Client: The target is a transcriptional regulator from Psychrobacillus, possibly just one domain of it: MRINILKSVQLDQISEMIYMNNNGEISKRRVKVLSVESNTFKAFCFLRNTKRTFKVNNVLAFVPFTQKEREVI

The starting nanobody, numbered sequentially along its chain, is: EVQLQASGGGLVQPGGSLRLSCAASGIIISDYVMSWYRQAPGKQREVVATIAEGDYTKYQDSVEGRFTISRDMAKNTVYLQMNSLKPEDTAVYFCNALSSRNPRPEYWGQGTQVTVSS

Predicted starting complex, target first:
């Protein structure tokens, strides 16, 4: 996950992630990562419309945000 | 036409073991964060175990060390091995599939009942 999070900063991308909070609840979130530390990262969270700090180890999936998945024929 | 078919529940004594299976059709499980949830009577549904890309796993504190989530890509199936079962593990267990990619929806399986009673 850390490599994909770092790549999102380098490419100035908005990303979609699946995240487990400290209460064990799973959510899907759209974020723009601003900075990355060793164990955490700061991102603008579009769900909350605010900057938040996330734990790298709580990320379950992290991909570039797209509005539509491309079909493969 | 996506189906998550959960099975393997039953009645067991405290200290017993069960293995739950979630056979998926209409999706490829490697594209999804796969989770087991449970819901006891009168309680909210809660995450028990999750398996993500690269077999990255997370567990609820109350089950860690007793439960193991795994998957078989050839069978497109997720498992929950439940050891050292306790009465508080009594619940209906549900399989869940969640993708980070749009527009893929979240999918839920039918529940399978686990009852731990002396």
């Amino acid at each position: 996950m850390r490599i994909n999070i770092l790549k999102s900063v380098q490419l100035d991308q908005i990303s979609e992630m699946i995240y487990m909070n400290n209460n064990g609840e799973i959510s899907k979130r759209r974020v723009k990562v601003l900075s990355v530390e060793s164990n955490t990262f700061k991102a603008f969270c579009f769900l909350r419309n605010t900057k938040r700090t996330f734990k790298v180890n709580n990320v379950l999936a992290f991909v570039p945000f797209t509005q539509k998945e491309r079909e493969v024929i | 036409e996506v189906q998550l078919q959960a099975s393997g529940g039953g009645l067991v004594q405290p200290g017993g073991s069960l293995r739950l299976s979630c056979a998926a059709s209409g999706i490829i499980i490697s594209d999804y964060v796969m989770s087991w949830y449970r819901q006891a009577p009168g309680k909210q549904r809660e995450v028990v175990a999750t398996i993500a890309e690269g077999d990255y796993t997370k567990y609820q504190d109350s089950v860690e060390g007793r439960f193991t989530i795994s998957r078989d890509m050839a069978k497109n199936t997720v498992y929950l091995q439940m050891n050292s079962l306790k009465p508080e593990d009594t619940a209906v267990y549900f399989c869940n599939a969640l993708s980070s990619r749009n527009p893929r929806p979240e999918y839920w399986g039918q529940g399978t009942q686990v009852t731990v009673s002396s």

Consultant: Every structure and binding outcome here comes from computation, not experiment.

Client: The first round is S100G, in the nanobody's CDR3, where the serine rests against target I18. Is the variant predicted to out-bind the starting design?

Consultant: Yes, it is, and it becomes the working design. The glycine only grazes target E16, I18, K28 and V63. Dropping the hydroxyl may relieve a tight, partly hydrophobic spot, or the loop may benefit from a more flexible backbone.

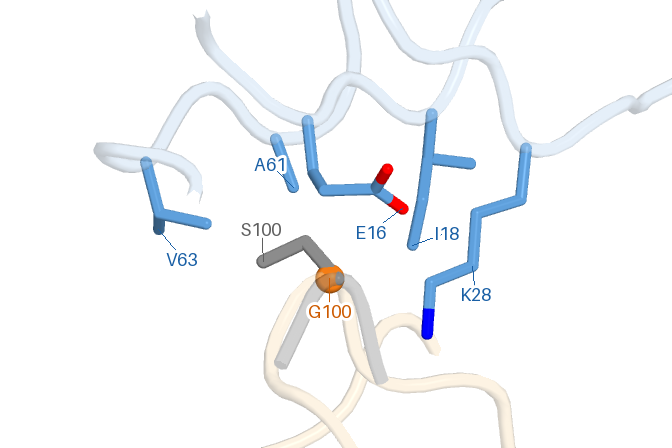
S100G near target E16, I18, K28 and V63, with the old side chain gray, the new one orange and target residues blue. Dashes in these pictures mark polar contacts in a single prediction; some don't hold up in repeat predictions, and the text doesn't count them.

Client: In CDR2, A52 sits against target L60. Is A52Y expected to harm or help the complex?

Consultant: Harm it, badly. No reliable binding pose emerges, so we keep alanine. A ring could suit a leucine surface, but it may lack room among its present neighbours.

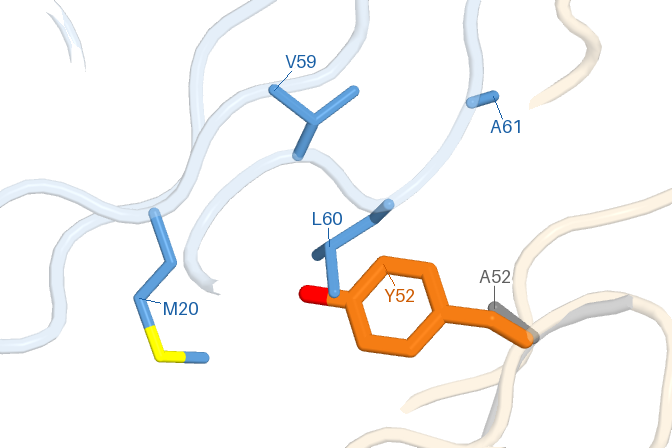
A52Y laid onto the earlier design's pose, near target M20, V59, L60 and A61.

Client: G100 lightly brushes target E16, I18, K28 and V63. Is G100E a predicted upgrade?

Consultant: No, a steep downgrade, with no dependable pose. Glutamate might pair with target K28, but it probably brings too much bulk and charge close to the target's I18 and E16.

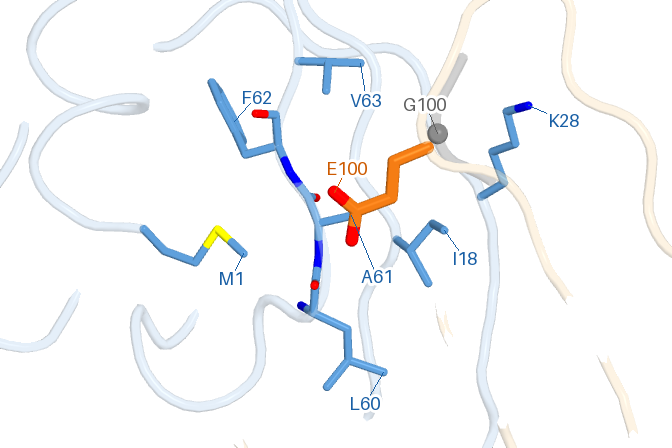
G100E laid onto the earlier design's pose, near target I18, K28, A61 and V63.

Client: Next is V33I+E53Y+S99N. V33 in CDR1 lies against target I18 and L60, E53 in CDR2 hardly reaches target M1, and the backbone of S99 in CDR3 hydrogen-bonds to target K28. Can this variant beat the working design in predicted binding?

Consultant: No, it falls far short, and its placement is uncertain. Enlarging V33 or S99 could disturb a close fit, but with the changes made together, none can be singled out.

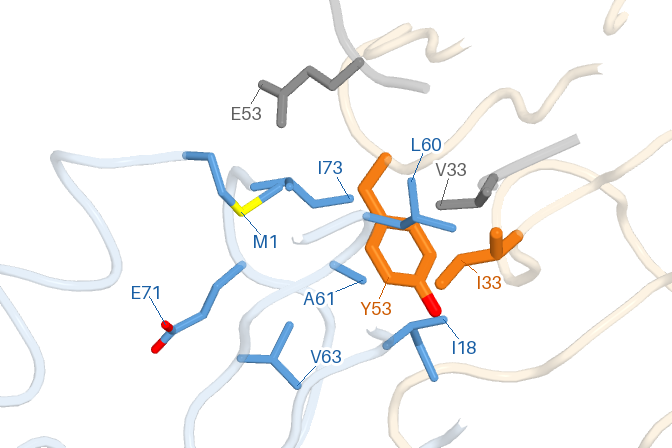
V33I and E53Y, with target M1, I18, L60 and V63.

Client: Within CDR3, L98 contacts target I18, G100 skims that same area, and N102 hydrogen-bonds to target K28. Does L98W+G100H+N102D hurt or help the modelled complex?

Consultant: It hurts greatly, leaving no trustworthy pose. Aspartate could in principle pair with the lysine, but the new rings may crowd the surface around target I18. The individual effects can't be separated.

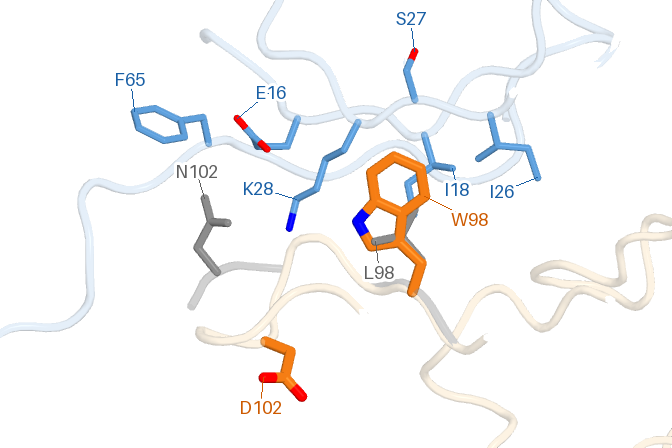
L98W and N102D laid onto the earlier design's pose, near target E16, I18, I26 and K28.

Client: S99 holds target K28 through its backbone. Is S99M alone an upgrade for expected binding?

Consultant: No, it's a large downgrade, without a convincing pose. Methionine has the same backbone atoms, so the lost bond isn't directly explained. Perhaps the small, polar serine helps shape the loop that presents them.

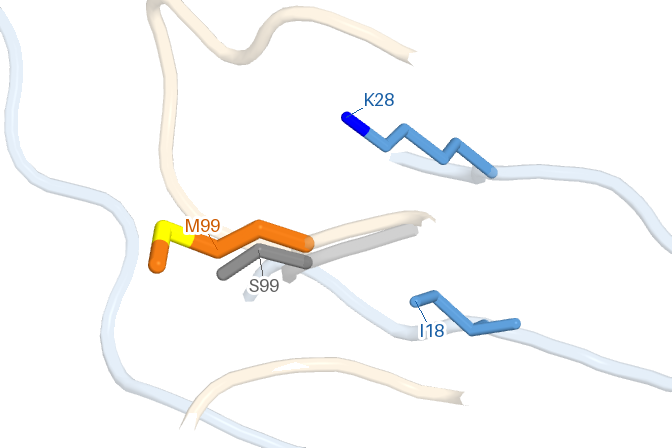
S99M, with target I18 and K28.

Client: Now S35D+S99D+R101N. S35 in CDR1 just reaches target I26. S99 and R101 both make backbone hydrogen bonds to target K28, and R101 also leans on target V63. Can this out-bind the working design in the predictions?

Consultant: No, it trails by a long way, with no settled pose. A charge beside the hydrophobic I26 could be costly, as could disturbing the loop at K28, though neither effect is isolated.

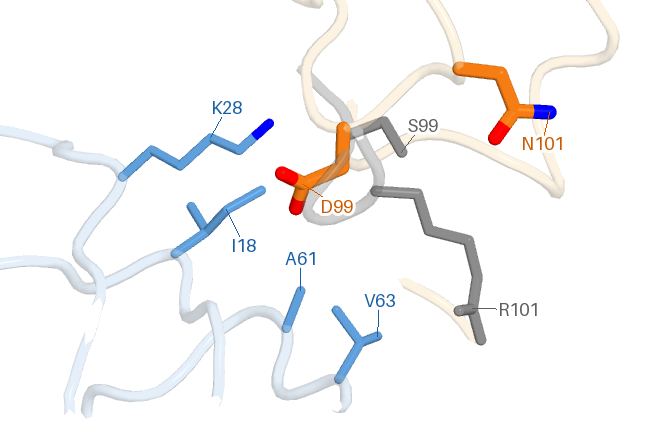
S99D and R101N laid onto the earlier design's pose, near target I18, K28, A61 and V63.

Client: T50 in CDR2 touches target I26 and L60. Is T50N predicted to be harmful or helpful?

Consultant: Very harmful, and the nanobody can't be placed reliably. Asparagine's longer, polar side chain probably fits poorly between these hydrophobic residues, which offer its amide no side-chain hydrogen bonds.

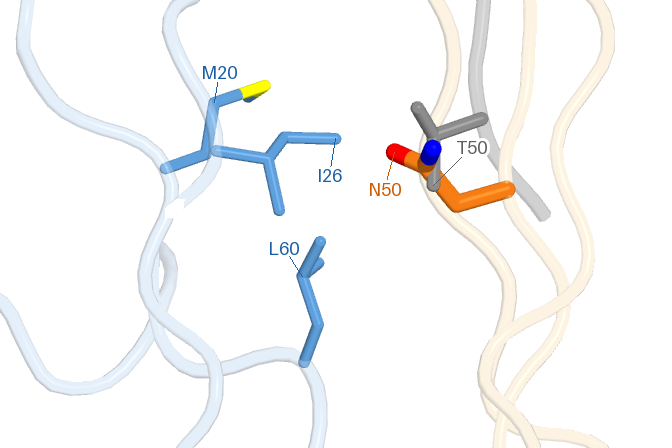
T50N, with target M20, I26 and L60.

Client: S35 has only that faint contact with target I26. Is S35T a predicted upgrade?

Consultant: Yes, it's an upgrade, and it joins S100G in the working design. Threonine now sits firmly against target I26. Its extra methyl group likely fills a small gap while the hydroxyl is retained.

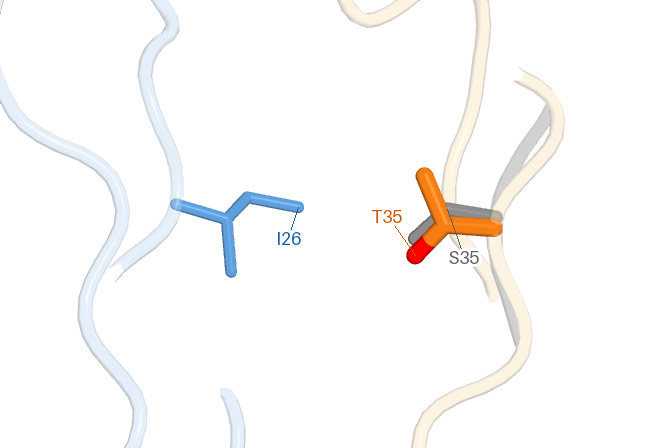
S35T, with target I26.

Client: With T35 in place, A52Y comes up again, the alanine still resting on target L60. Is the variant expected to out-bind the working design?

Consultant: No, it falls far short, again without a credible pose. The threonine apparently does nothing to accommodate a ring in this part of CDR2.

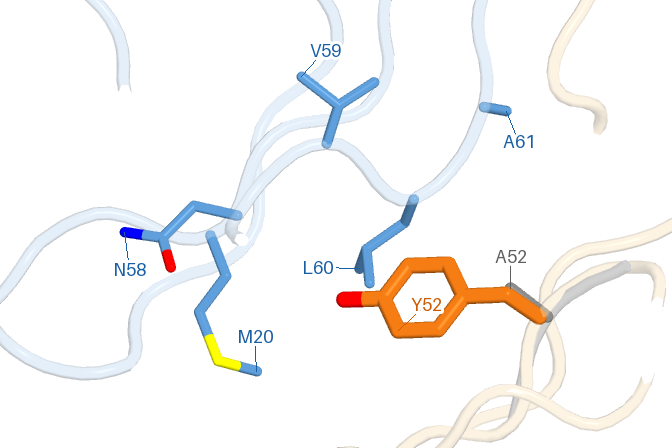
A52Y laid onto the earlier design's pose, near target M20, N58, L60 and A61.

Client: Back at T50, which contacts target I26 and L60, does T50A harm or help the modelled complex?

Consultant: Neither; it's roughly neutral, so threonine stays. Alanine barely reaches those residues, and the nanobody's T35 loses its packing on target I26, while its K58 gains contact with target L60. That trade may even out. Position 50 seems to accept shrinking more readily than a polar amide.

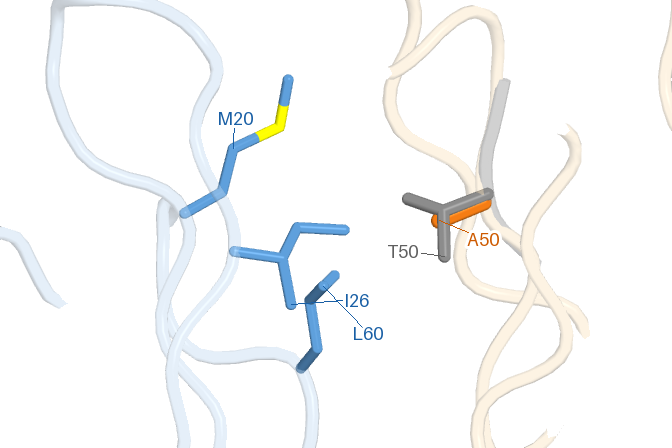
T50A, with target M20, I26 and L60.

Client: Next comes Y56L+G100L+N102L. Y56 in CDR2 lies against target N57 and L60 and hydrogen-bonds to the N57 backbone. G100 grazes target E16, I18, K28 and V63, and N102 bonds to target K28. Is this an upgrade in predicted binding?

Consultant: No, a major downgrade. L56 keeps only target L60, and L102 gives up the K28 bond for a glancing touch on target E69. L100 spreads over target E16, M17, I18, K28, A61 and V63. Elsewhere, the nanobody's K58 gains a bond to the target's N57 backbone, and R101 loses target V63. The wider contact at 100 may be crowding, and the lost hydrogen bonds may also cost, but the blame can't be assigned.

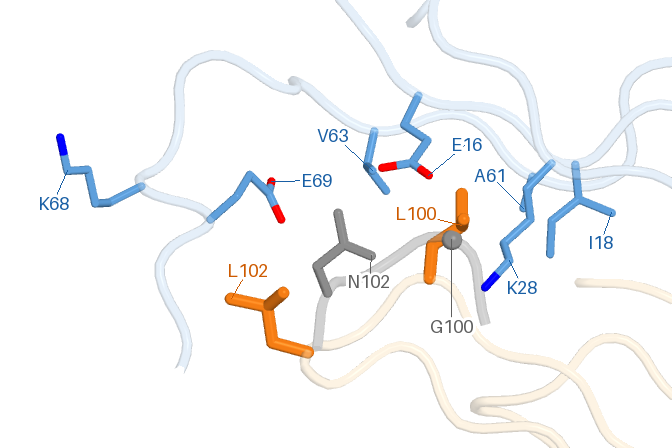
G100L and N102L, with target E16, I18, K28, V63 and E69.

Client: Returning to S99 and its backbone bond to target K28, can S99V bind better than the working design in the model?

Consultant: No, it does far worse and gives no reliable pose. Valine and methionine differ in shape, yet both are larger than serine and lack its hydroxyl, suggesting that the loop needs small size, that hydroxyl, or both.

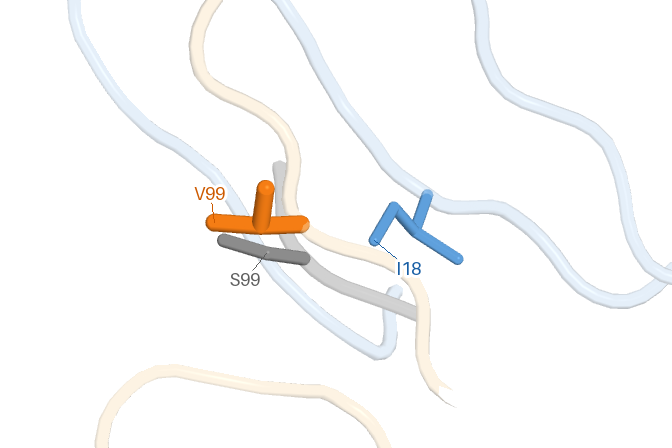
S99V, with target I18.

Client: T35 nestles against target I26. Is T35Q expected to harm or help?

Consultant: Harm, severely, with no dependable pose. Glutamine is probably too long and polar for a gap that serine underfills and threonine suits.

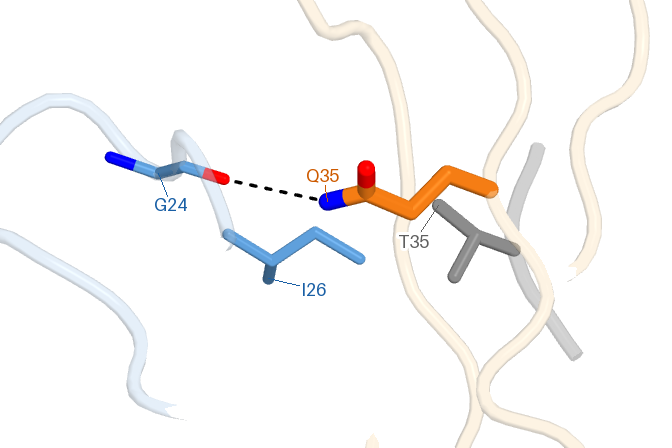
T35Q, with target G24 and I26.

Client: The nanobody's K58, in CDR2, lies along target M20 and hydrogen-bonds to target N58. Is K58V a predicted upgrade?

Consultant: No, it's a heavy downgrade, and the pose is uncertain. Lysine offers a long hydrocarbon stem for packing and an amine for hydrogen bonding. Valine lacks both the reach and the amine, which likely explains the loss.

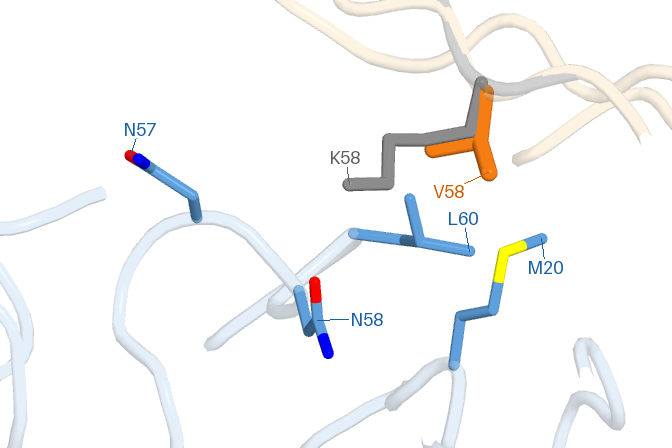
K58V laid onto the earlier design's pose, near target M20, N57, N58 and L60.

Client: N102 hydrogen-bonds to target K28. Is the N102I variant predicted to out-bind the working design?

Consultant: No, it falls well short, by a large margin. Isoleucine settles against target E16 and F65, but the bond to K28 disappears. The new packing apparently can't replace that polar contact.

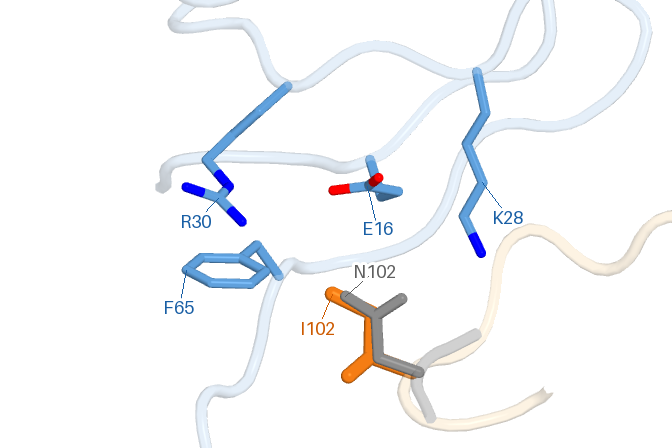
N102I, with target E16, K28, R30 and F65.

Client: Now A52Y+Y56N+G100A. A52 touches target L60, Y56 contacts target N57 and L60 and bonds to the N57 backbone, and G100 skims target E16, I18, K28 and V63. Harmful or helpful to the modelled complex?

Consultant: Helpful, and all three changes are carried forward. Y52 rests on target L60, N56 has no steady target contact, and A100 fits against target E16, I18 and V63. The nanobody's K58 swaps its bond to target N58 for one to the N57 backbone and gains target L60, which the nanobody's T50 loses.

A52Y fares badly both times Y56 is present, so removing that ring may make room for the new one. Alanine at 100 may add packing without crowding. Both ideas are inferences, since no variant isolates the contributions.

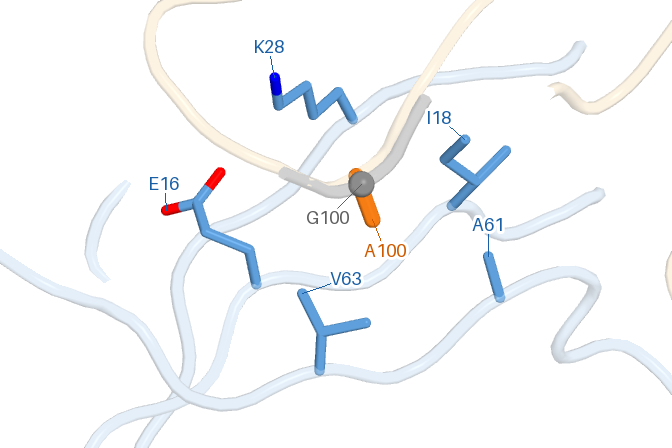
G100A, with target E16, I18, K28, A61 and V63.

Client: Which design is best overall?

Consultant: That one, which differs from the start by S35T+A52Y+Y56N+S100A. It is predicted to bind far better than the starting design, with a confidently modelled interface.

Its sequence is: EVQLQASGGGLVQPGGSLRLSCAASGIIISDYVMTWYRQAPGKQREVVATIYEGDNTKYQDSVEGRFTISRDMAKNTVYLQMNSLKPEDTAVYFCNALSARNPRPEYWGQGTQVTVSS

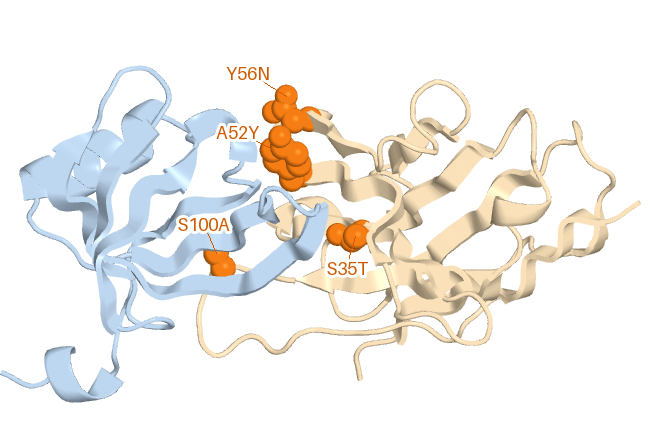
The whole final complex, with the target pale blue, the nanobody pale orange and side chains that differ from the start as orange spheres.

Client: So what does this target want from a binder?

Consultant: The predictions favor close-fitting cover for the hydrophobic strand residues I18, M20, I26, L60 and V63 of the target, with hydrogen bonds alongside. On the nanobody, V33 and L98 cover target I18, while T35, framework V47 and T50 cover target I26. Position 35 does best with threonine, and 50 accepts threonine or alanine. Target L60 meets V33, Y52 and K58, though tyrosine at 52 is favored only alongside Y56N+G100A. Position 58 appears to need a long side chain that can pack on target M20 and donate a hydrogen bond.

In CDR3, target K28 is held by the backbones of S99 and R101 and by N102. The predictions favor keeping serine at 99, a polar partner such as asparagine at 102, and a very small residue, glycine or alanine, at 100.

They argue against amides at 35 and 50, larger hydrophobic residues at 99, bulk or negative charge at 100, and tyrosines at both 52 and 56. They also discourage trading the hydrogen bonds at 58 or 102 for hydrophobic side chains.